The target was a DUF4265 domain-containing protein from the Bacteroidota/Chlorobiota group, possibly a single domain of it, and the binder was a 91-residue minibinder.

Target sequence: MKYGIALKRFDTNINFPEEGLTVSCEVEALGDSKFKLLEHPICATQAKYGDVILADYESENKLKFLQVVVASEFEILDFILSKEISESENFKKLLNSLTEKDVFWQQDFGGIFCFCVKPNQVEKTKQFIQSALD

Starting binder: MEEFVKSFPEETQKKILFAMKIAKDKFNEIKENRPGVGPEELGDFLAEFVLNVLRTFEGLGEVAERYKELMESMPSSEFQKELKAFLEKVN

Folding the sequences together gives this model.
Amino acid sequence: MKYGIALKRFDTNINFPEEGLTVSCEVEALGDSKFKLLEHPICATQAKYGDVILADYESENKLKFLQVVVASEFEILDFILSKEISESENFKKLLNSLTEKDVFWQQDFGGIFCFCVKPNQVEKTKQFIQSALD
Amino acid sequence: MEEFVKSFPEETQKKILFAMKIAKDKFNEIKENRPGVGPEELGDFLAEFVLNVLRTFEGLGEVAERYKELMESMPSSEFQKELKAFLEKVN
């Protein structure tokens, strides 16, 4: 049995040369220099959560972004949330509910929350976040 | 803030201004989506956000750490005022 030890899903750095940024992102290797983004690359504008990108290794832990090959359907909802709200019991329950429904979210730079949702979930997600306000 | 930027070589100054434009544009995109965040806390977020953008921009690591030192050397309200005024001028 031939079995590679290379991880299919792993954290790596992605360099976006046109933007001058290098951001850490979990990816899924699909073969043929293609990678699916499993996190949203914060501040990058050329790719988003769920995109399949073409990229070359610059080193073992660094990819050079070339282009998006398949754009994902996800809408990216960014919010700045107070520490009080982000640490509240109500908000933690909301995050758990989203996780249970397979809605991806991430927290960046301490106070930015990014919700990656299908187009038909945008308004419901906005309403859920609003309901966490006291 | 202008004096901070001018303390670096001209090539570095161009990179700083480009990074700050990215930070300004991203912040302006999301700043109205801030439930429960008042103006003072939003200013604190902006100051920290710019620091984090500088840290992720290639070649600006030293700039980011000196920016942090400047941010910590004065009252946060004063730093925020200077930062906002400077970012207003960034194209």
């Amino acid at each position: 049995m031939k079995y590679g030890i290379a991880l299919k899903r792993f954290d790596t750095n992605i360099n976006f040369p046109e933007e001058g940024l290098t951001v850490s992102c979990e990816v899924e290797a699909l073969g043929d220099s293609k990678f699916k983004l499993l996190e949203h690359p914060i501040c990058a504008t050329q790719a988003k959560y769920g995109d399949v990108i073409l990229a070359d290794y610059e080193s073992e832990n660094k990819l050079k972004f070339l282009q998006v090959v398949v754009a994902s359907e996800f809408e990216i909802l960014d919010f700045i949330l107070s520490k009080e709200i982000s640490e509240s019991e109500n908000f933690k329950k909301l995050l758990n509910s989203l996780t249970e429904k397979d809605v991806f979210w991430q927290q960046d730079f301490g106070g930015i929350f990014c919700f990656c949702v299908k187009p038909n979930q945008v308004e419901k997600t906005k309403q859920f976040i609003q309901s966490a306000l006291d | 803030m202008e004096e901070f930027v001018k303390s670096f070589p001209e090539e570095t100054q161009k990179k700083i201004l480009f990074a700050m434009k990215i930070a300004k544009d991203k912040f302006n995109e999301i700043k109205e989506n801030r439930p429960g965040v008042g103006p003072e806390e939003l200013g604190d977020f902006l100051a920290e956000f710019v620091l984090n953008v500088l840290r992720t921009f290639e070649g600006l690591g030293e700039v980011a750490e000196r920016y942090k030192e400047l941010m910590e050397s004065m009252p946060s309200s004063e730093f925020q005022k200077e930062l906002k005024a400077f970012l207003e001028k960034v194209n």

The target's site included the strand D78 to I80 and the loop and helix after it, a hydrophobic patch around C43, F109 and I112, and a stretch running from acidic E18 and E19 to V23. All structures and binding effects were computed by a predictive model, not measured.

## Round 1: N33D

Binder loop residue N33 lay against target F79 and hydrogen-bonded to the backbone at D78 and I80. For the N33D variant, predicted affinity declined. It could not be placed on the target with confidence, so any explanation is tentative, but aspartate lacks the amide's hydrogen-bond donor and might be repelled by D78.

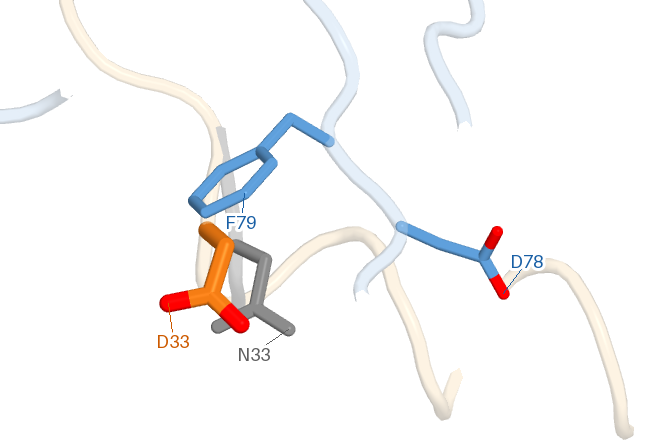
N33D beside target D78 and F79, with the old side chain gray, the new one orange and target residues blue. These views use one predicted model apiece and draw its polar contacts as dashes; the text counts only contacts that most of the models share.

## Round 2: T56M

T56, in the binder's third helix, only grazed target L21 and T22. The T56M variant's modelled binding outperformed the running best, and the mutation was kept. Methionine packed against target L21, V23, I42 and C43 and made a backbone hydrogen bond with T22, probably filling a hydrophobic hollow beyond threonine's reach.

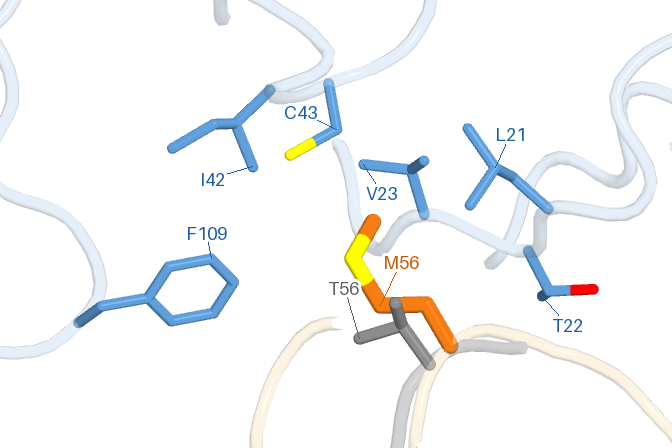
T56M with target L21, T22, V23, I42 and C43.

## Round 3: R34Q

Binder loop residue R34 brushed target I80. Once R34Q was introduced, the predicted interaction persisted essentially unaltered, and R34 stayed. Glutamine settled against I80 and binder I30 reached target F79, but binder P35 lost target L81, so the changes may have cancelled out.

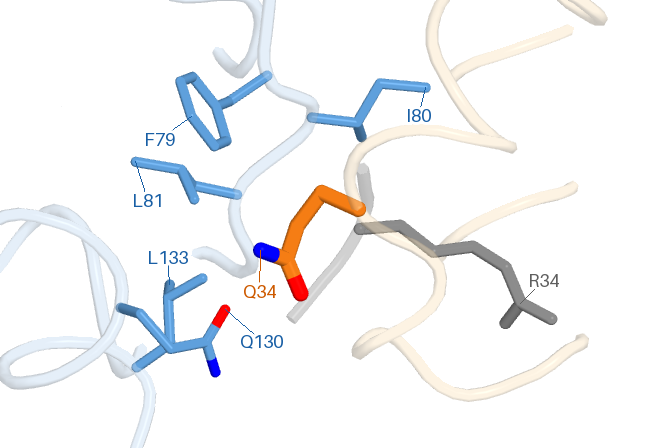
R34Q near target F79, I80 and L81.

## Round 4: V53L

V53, in the binder's third helix, had marginal contact with target C43. For the V53L variant, computed affinity fell. Leucine packed against C43 while binder M56 lost that contact, suggesting that the larger side chain crowded its neighbour.

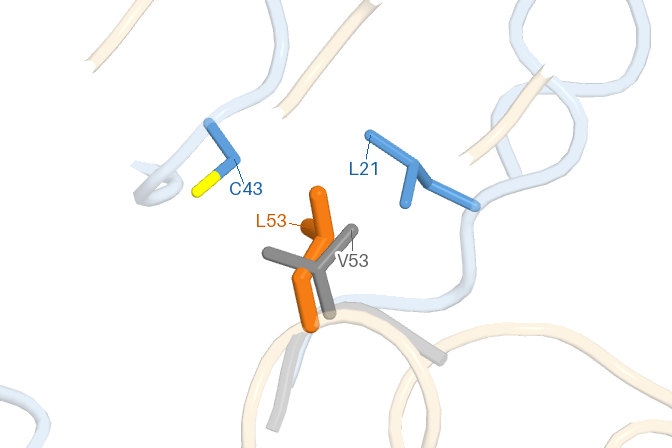
V53L with target L21 and C43.

## Round 5: F45V

F45, in the same binder helix, covered target I80, G111 and I112. The F45V variant's predicted binding paralleled the running best, which was retained. Valine held I80 and I112, and binder L42 reached I80, perhaps compensating for the missing ring.

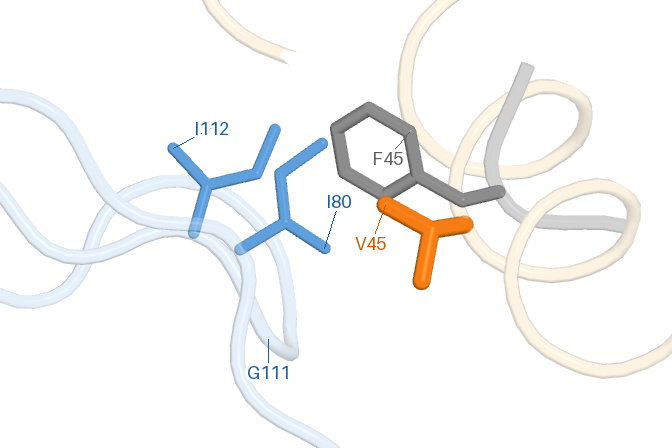
F45V with target I80, G111 and I112.

## Round 6: I30M

I30, in the binder's second helix, rested on target D78, I80 and I112. With I30M in place, the modelled interaction was about as strong, and I30 stayed. Methionine met the same residues, so either hydrophobic shape seemed adequate.

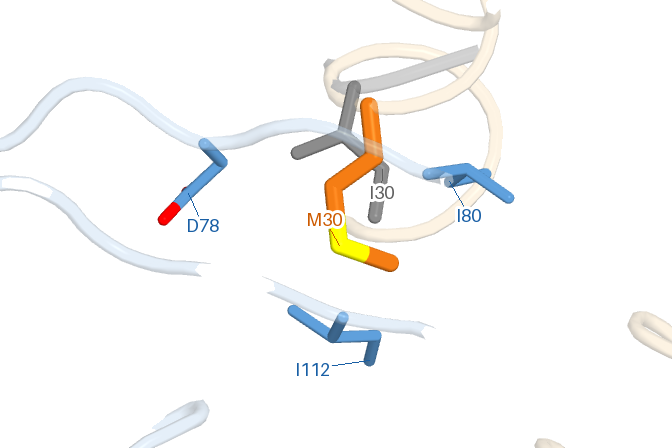
I30M beside target D78, I80 and I112.

## Round 7: N52V

N52, in the binder's third helix, lay against target F109. For the N52V variant, predicted affinity dropped. Valine still touched F109, so the contacts did not explain the loss. Its beta-branched shape may have suited the helix poorly, or the polar amide may have mattered.

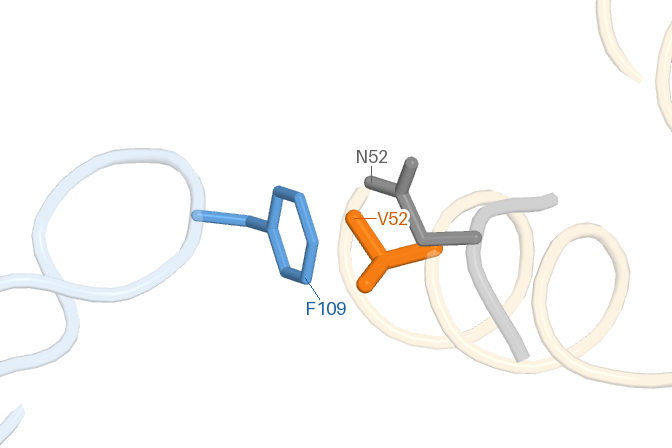
N52V beside target F109.

## Round 8: M56N

Binder M56 sat among target L21, V23, I42 and C43. The M56N variant's computed binding underperformed the running best. Asparagine preserved only the backbone hydrogen bond to target T22, and was probably too short and polar for the hollow.

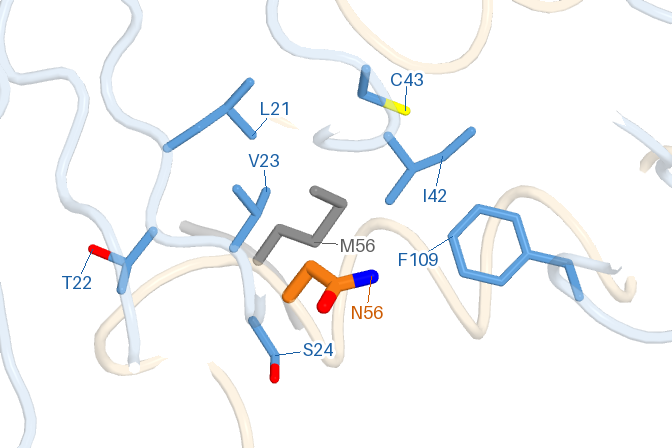
M56N with target L21, T22, V23, I42 and C43.

## Round 9: P35I

Binder loop residue P35 touched target L81 and L133. Once P35I was introduced, the predicted interaction strengthened, and the mutation joined T56M in the running best. Isoleucine added packing with target F79 and I85 and backbone hydrogen bonds with I80 and S82, although binder F27 lost I80. Replacing proline frees a backbone NH and relaxes the loop's geometry, which may have helped alongside the extra hydrophobic surface.

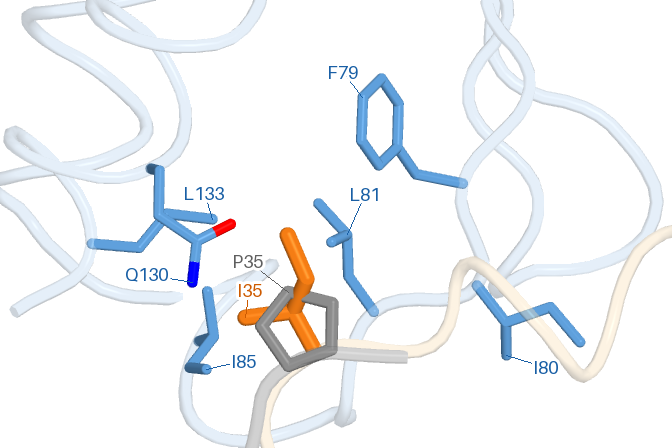
P35I among target F79, I80, L81, I85 and L133.

## Round 10: E41Q

E41, in the binder's third helix, touched target S82 and hydrogen-bonded to the backbone of K83. For the E41Q variant, modelled affinity declined. Glutamine made no stable target contact, and binder I35 lost target F79. A carboxylate probably suited the exposed backbone at the start of the target helix better than a neutral amide.

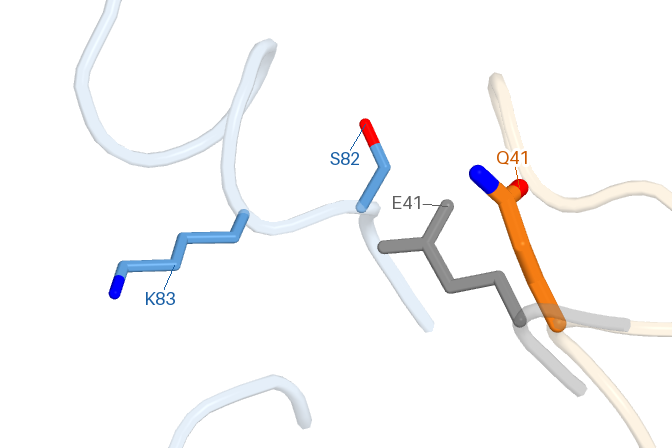
E41Q with target S82 and K83.

## Round 11: M56F

Binder M56 still contacted target L21, V23, I42 and C43. The M56F variant's predicted binding fell far short of the running best. The ring kept most of those partners but exchanged C43 for target F109. Hydrophobicity alone was apparently insufficient, and a rigid ring may have fitted poorly where a flexible chain could adapt.

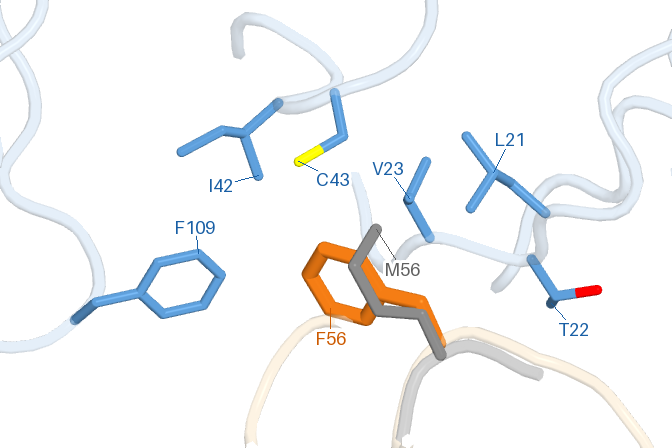
M56F with target L21, V23, I42, C43 and F109.

## Round 12: F57W

Binder loop residue F57 lay over target G20 and L21. Once F57W was introduced, the computed interaction weakened sharply. Tryptophan kept both and added target E19, while binder F45 lost target I112 and other contacts formed. These shifts did not explain so large a loss, though the bulkier ring may have disturbed the binder's seating.

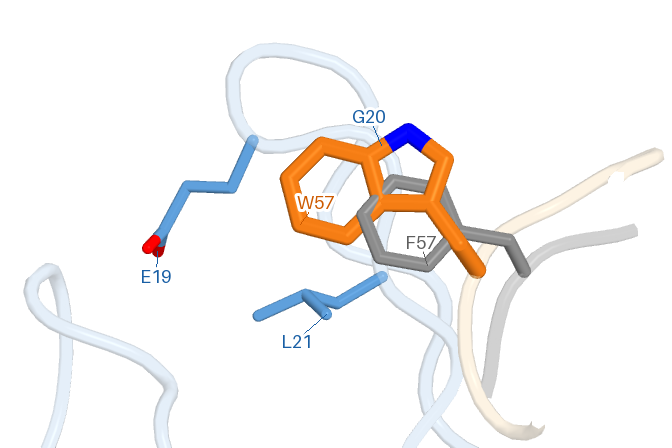
F57W beside target E19, G20 and L21.

## Round 13: E41S

Binder E41 engaged target S82 and the K83 backbone. For the E41S variant, predicted affinity decreased. Like glutamine, serine found no lasting contact, consistent with a need for glutamate's charge and perhaps its reach.

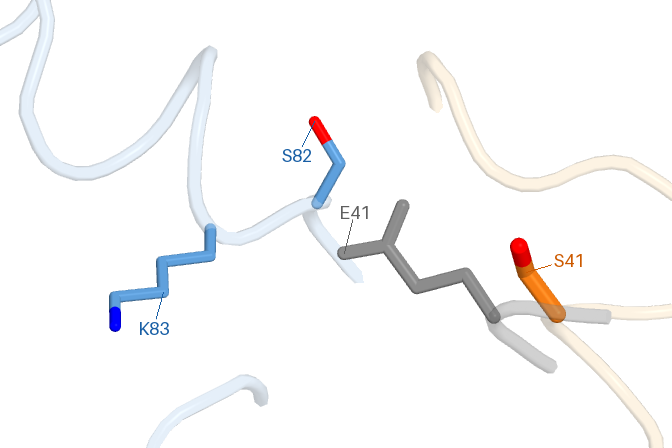
E41S with target S82 and K83.

## Round 14: N52Q

Binder N52 leaned on target F109. The N52Q variant's modelled binding roughly matched the running best, and it was not adopted. Glutamine maintained the contact, suggesting room for a longer amide but no benefit from it.

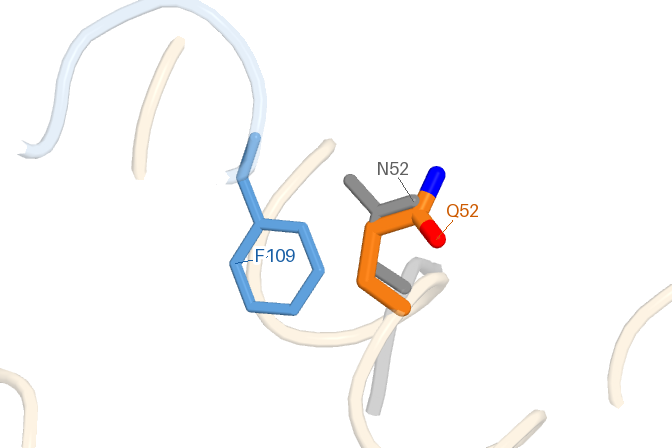
N52Q beside target F109.

## Round 15: F18R

F18, in the binder's second helix, skimmed target E19. Once F18R was introduced, the predicted interaction grew stronger, and the mutation was carried forward. Arginine only lightly touched target E18, E19 and G20, but its positive charge plausibly complemented this acidic loop. Elsewhere, binder I22 and F27 gained target L21 and I80 respectively, while binder F45 lost I112.

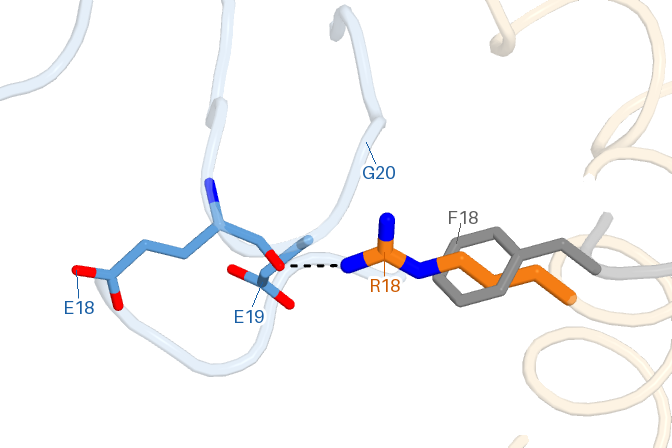
F18R near target E18, E19 and G20.

## Round 16: N52Q with R18 present

Binder N52, still against target F109, was again changed to glutamine. For this variant, computed affinity held steady, and N52 remained. The F109 contact survived, so the two amides again looked interchangeable.

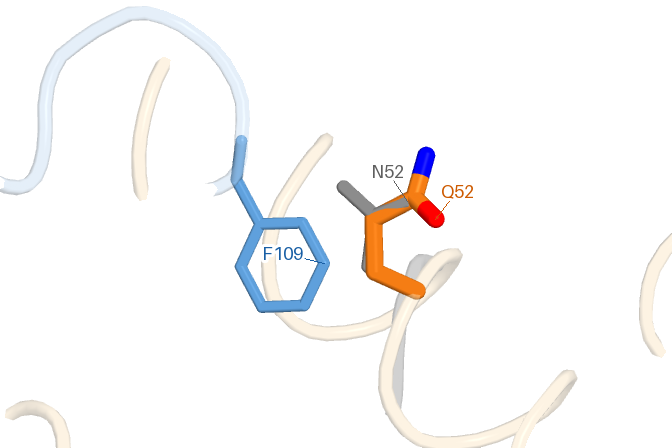
N52Q with target F109.

## Round 17: M56H

Binder M56 occupied the hollow lined by target L21, V23, I42 and C43. The M56H variant's predicted binding underperformed the running best by a wide margin. Histidine retained only V23 and the backbone bond to target T22, and new hydrogen bonds from binder E58 to target G20 and T22 did not compensate. A rigid, polar ring probably suited neither the hollow's shape nor its chemistry.

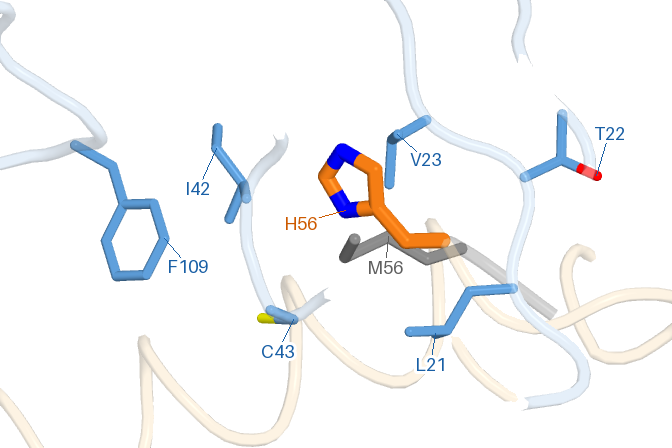
M56H with target L21, T22, V23, I42 and C43.

## Round 18: E58N

Binder loop residue E58 formed a salt bridge with target K62. With E58N introduced, the modelled interaction strengthened, giving a new running best. Asparagine gave up the bridge, hydrogen-bonded to target N15, T22 and the G20 backbone, and packed against G20 and L21. Binder M56 meanwhile traded target L21 for F109. An amide both donates and accepts hydrogen bonds, which likely suited this spot better than a negative charge near the acidic loop.

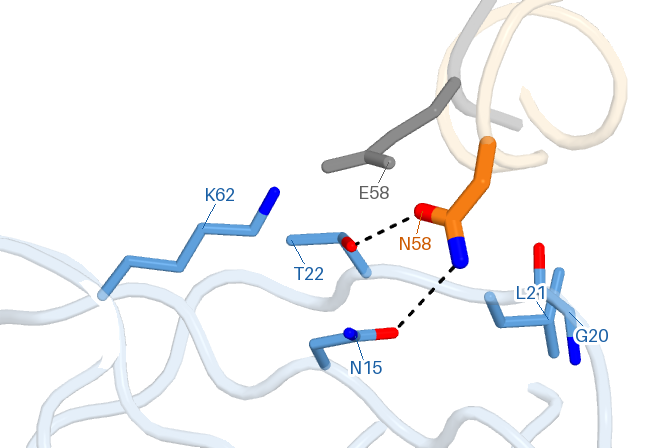
E58N among target N15, G20, L21, T22 and K62.

## Round 19: F45I

Binder F45 now contacted target I80, L81 and G111. For the F45I variant, predicted affinity was little changed, and F45 stayed. Isoleucine touched only I80, suggesting, as valine had, that a smaller hydrophobic side chain sufficed.

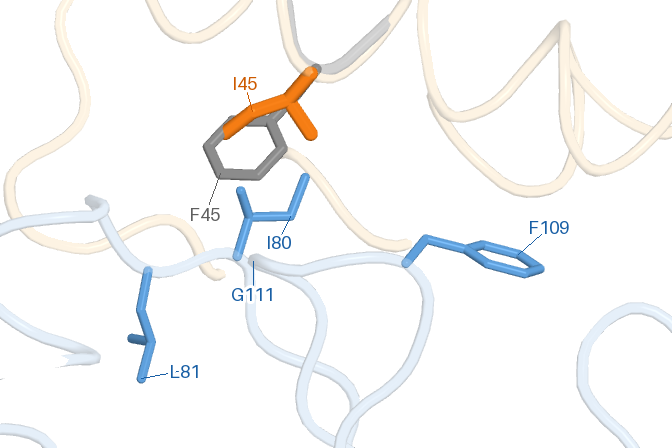
F45I with target I80, L81, F109 and G111.

## The resulting design

The best design overall combined F18R, P35I, T56M and E58N. Its predicted binding was far better than the starting binder's, and its interface was modelled with confidence.

Final binder: MEEFVKSFPEETQKKILRAMKIAKDKFNEIKENRIGVGPEELGDFLAEFVLNVLRMFNGLGEVAERYKELMESMPSSEFQKELKAFLEKVN

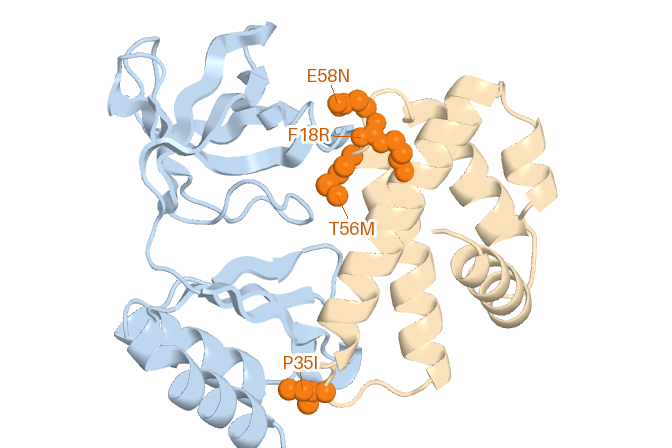
The final complex, with the target pale blue, the binder pale orange and the side chains that differ from the start as orange spheres.

## What this target wants from a binder

The predictions favored a flexible hydrophobic methionine at binder position 56, against target V23 and C43, and isoleucine at binder position 35, where the loop paired with the target backbone at I80 and S82. The preferred polar binder residues were arginine at 18 beside the acidic loop, asparagine at 58 by target N15, G20 and T22, asparagine at 33 along the D78 to I80 strand, and glutamate at 41 for the target's K83 backbone.

Binder positions 30 and 45 tolerated the other hydrophobic residues tried, and 34 and 52 accepted glutamine. The salt bridge from binder K26 to target D78 and the packing of binder F49 on the hydrophobic patch were present at both start and finish, but neither position was varied.

The largest predicted penalties came from rings at binder position 56 and tryptophan in place of F57. The predictions also disfavored short polar residues at 56, aspartate at 33, glutamine or serine at 41, valine at 52 and leucine at 53.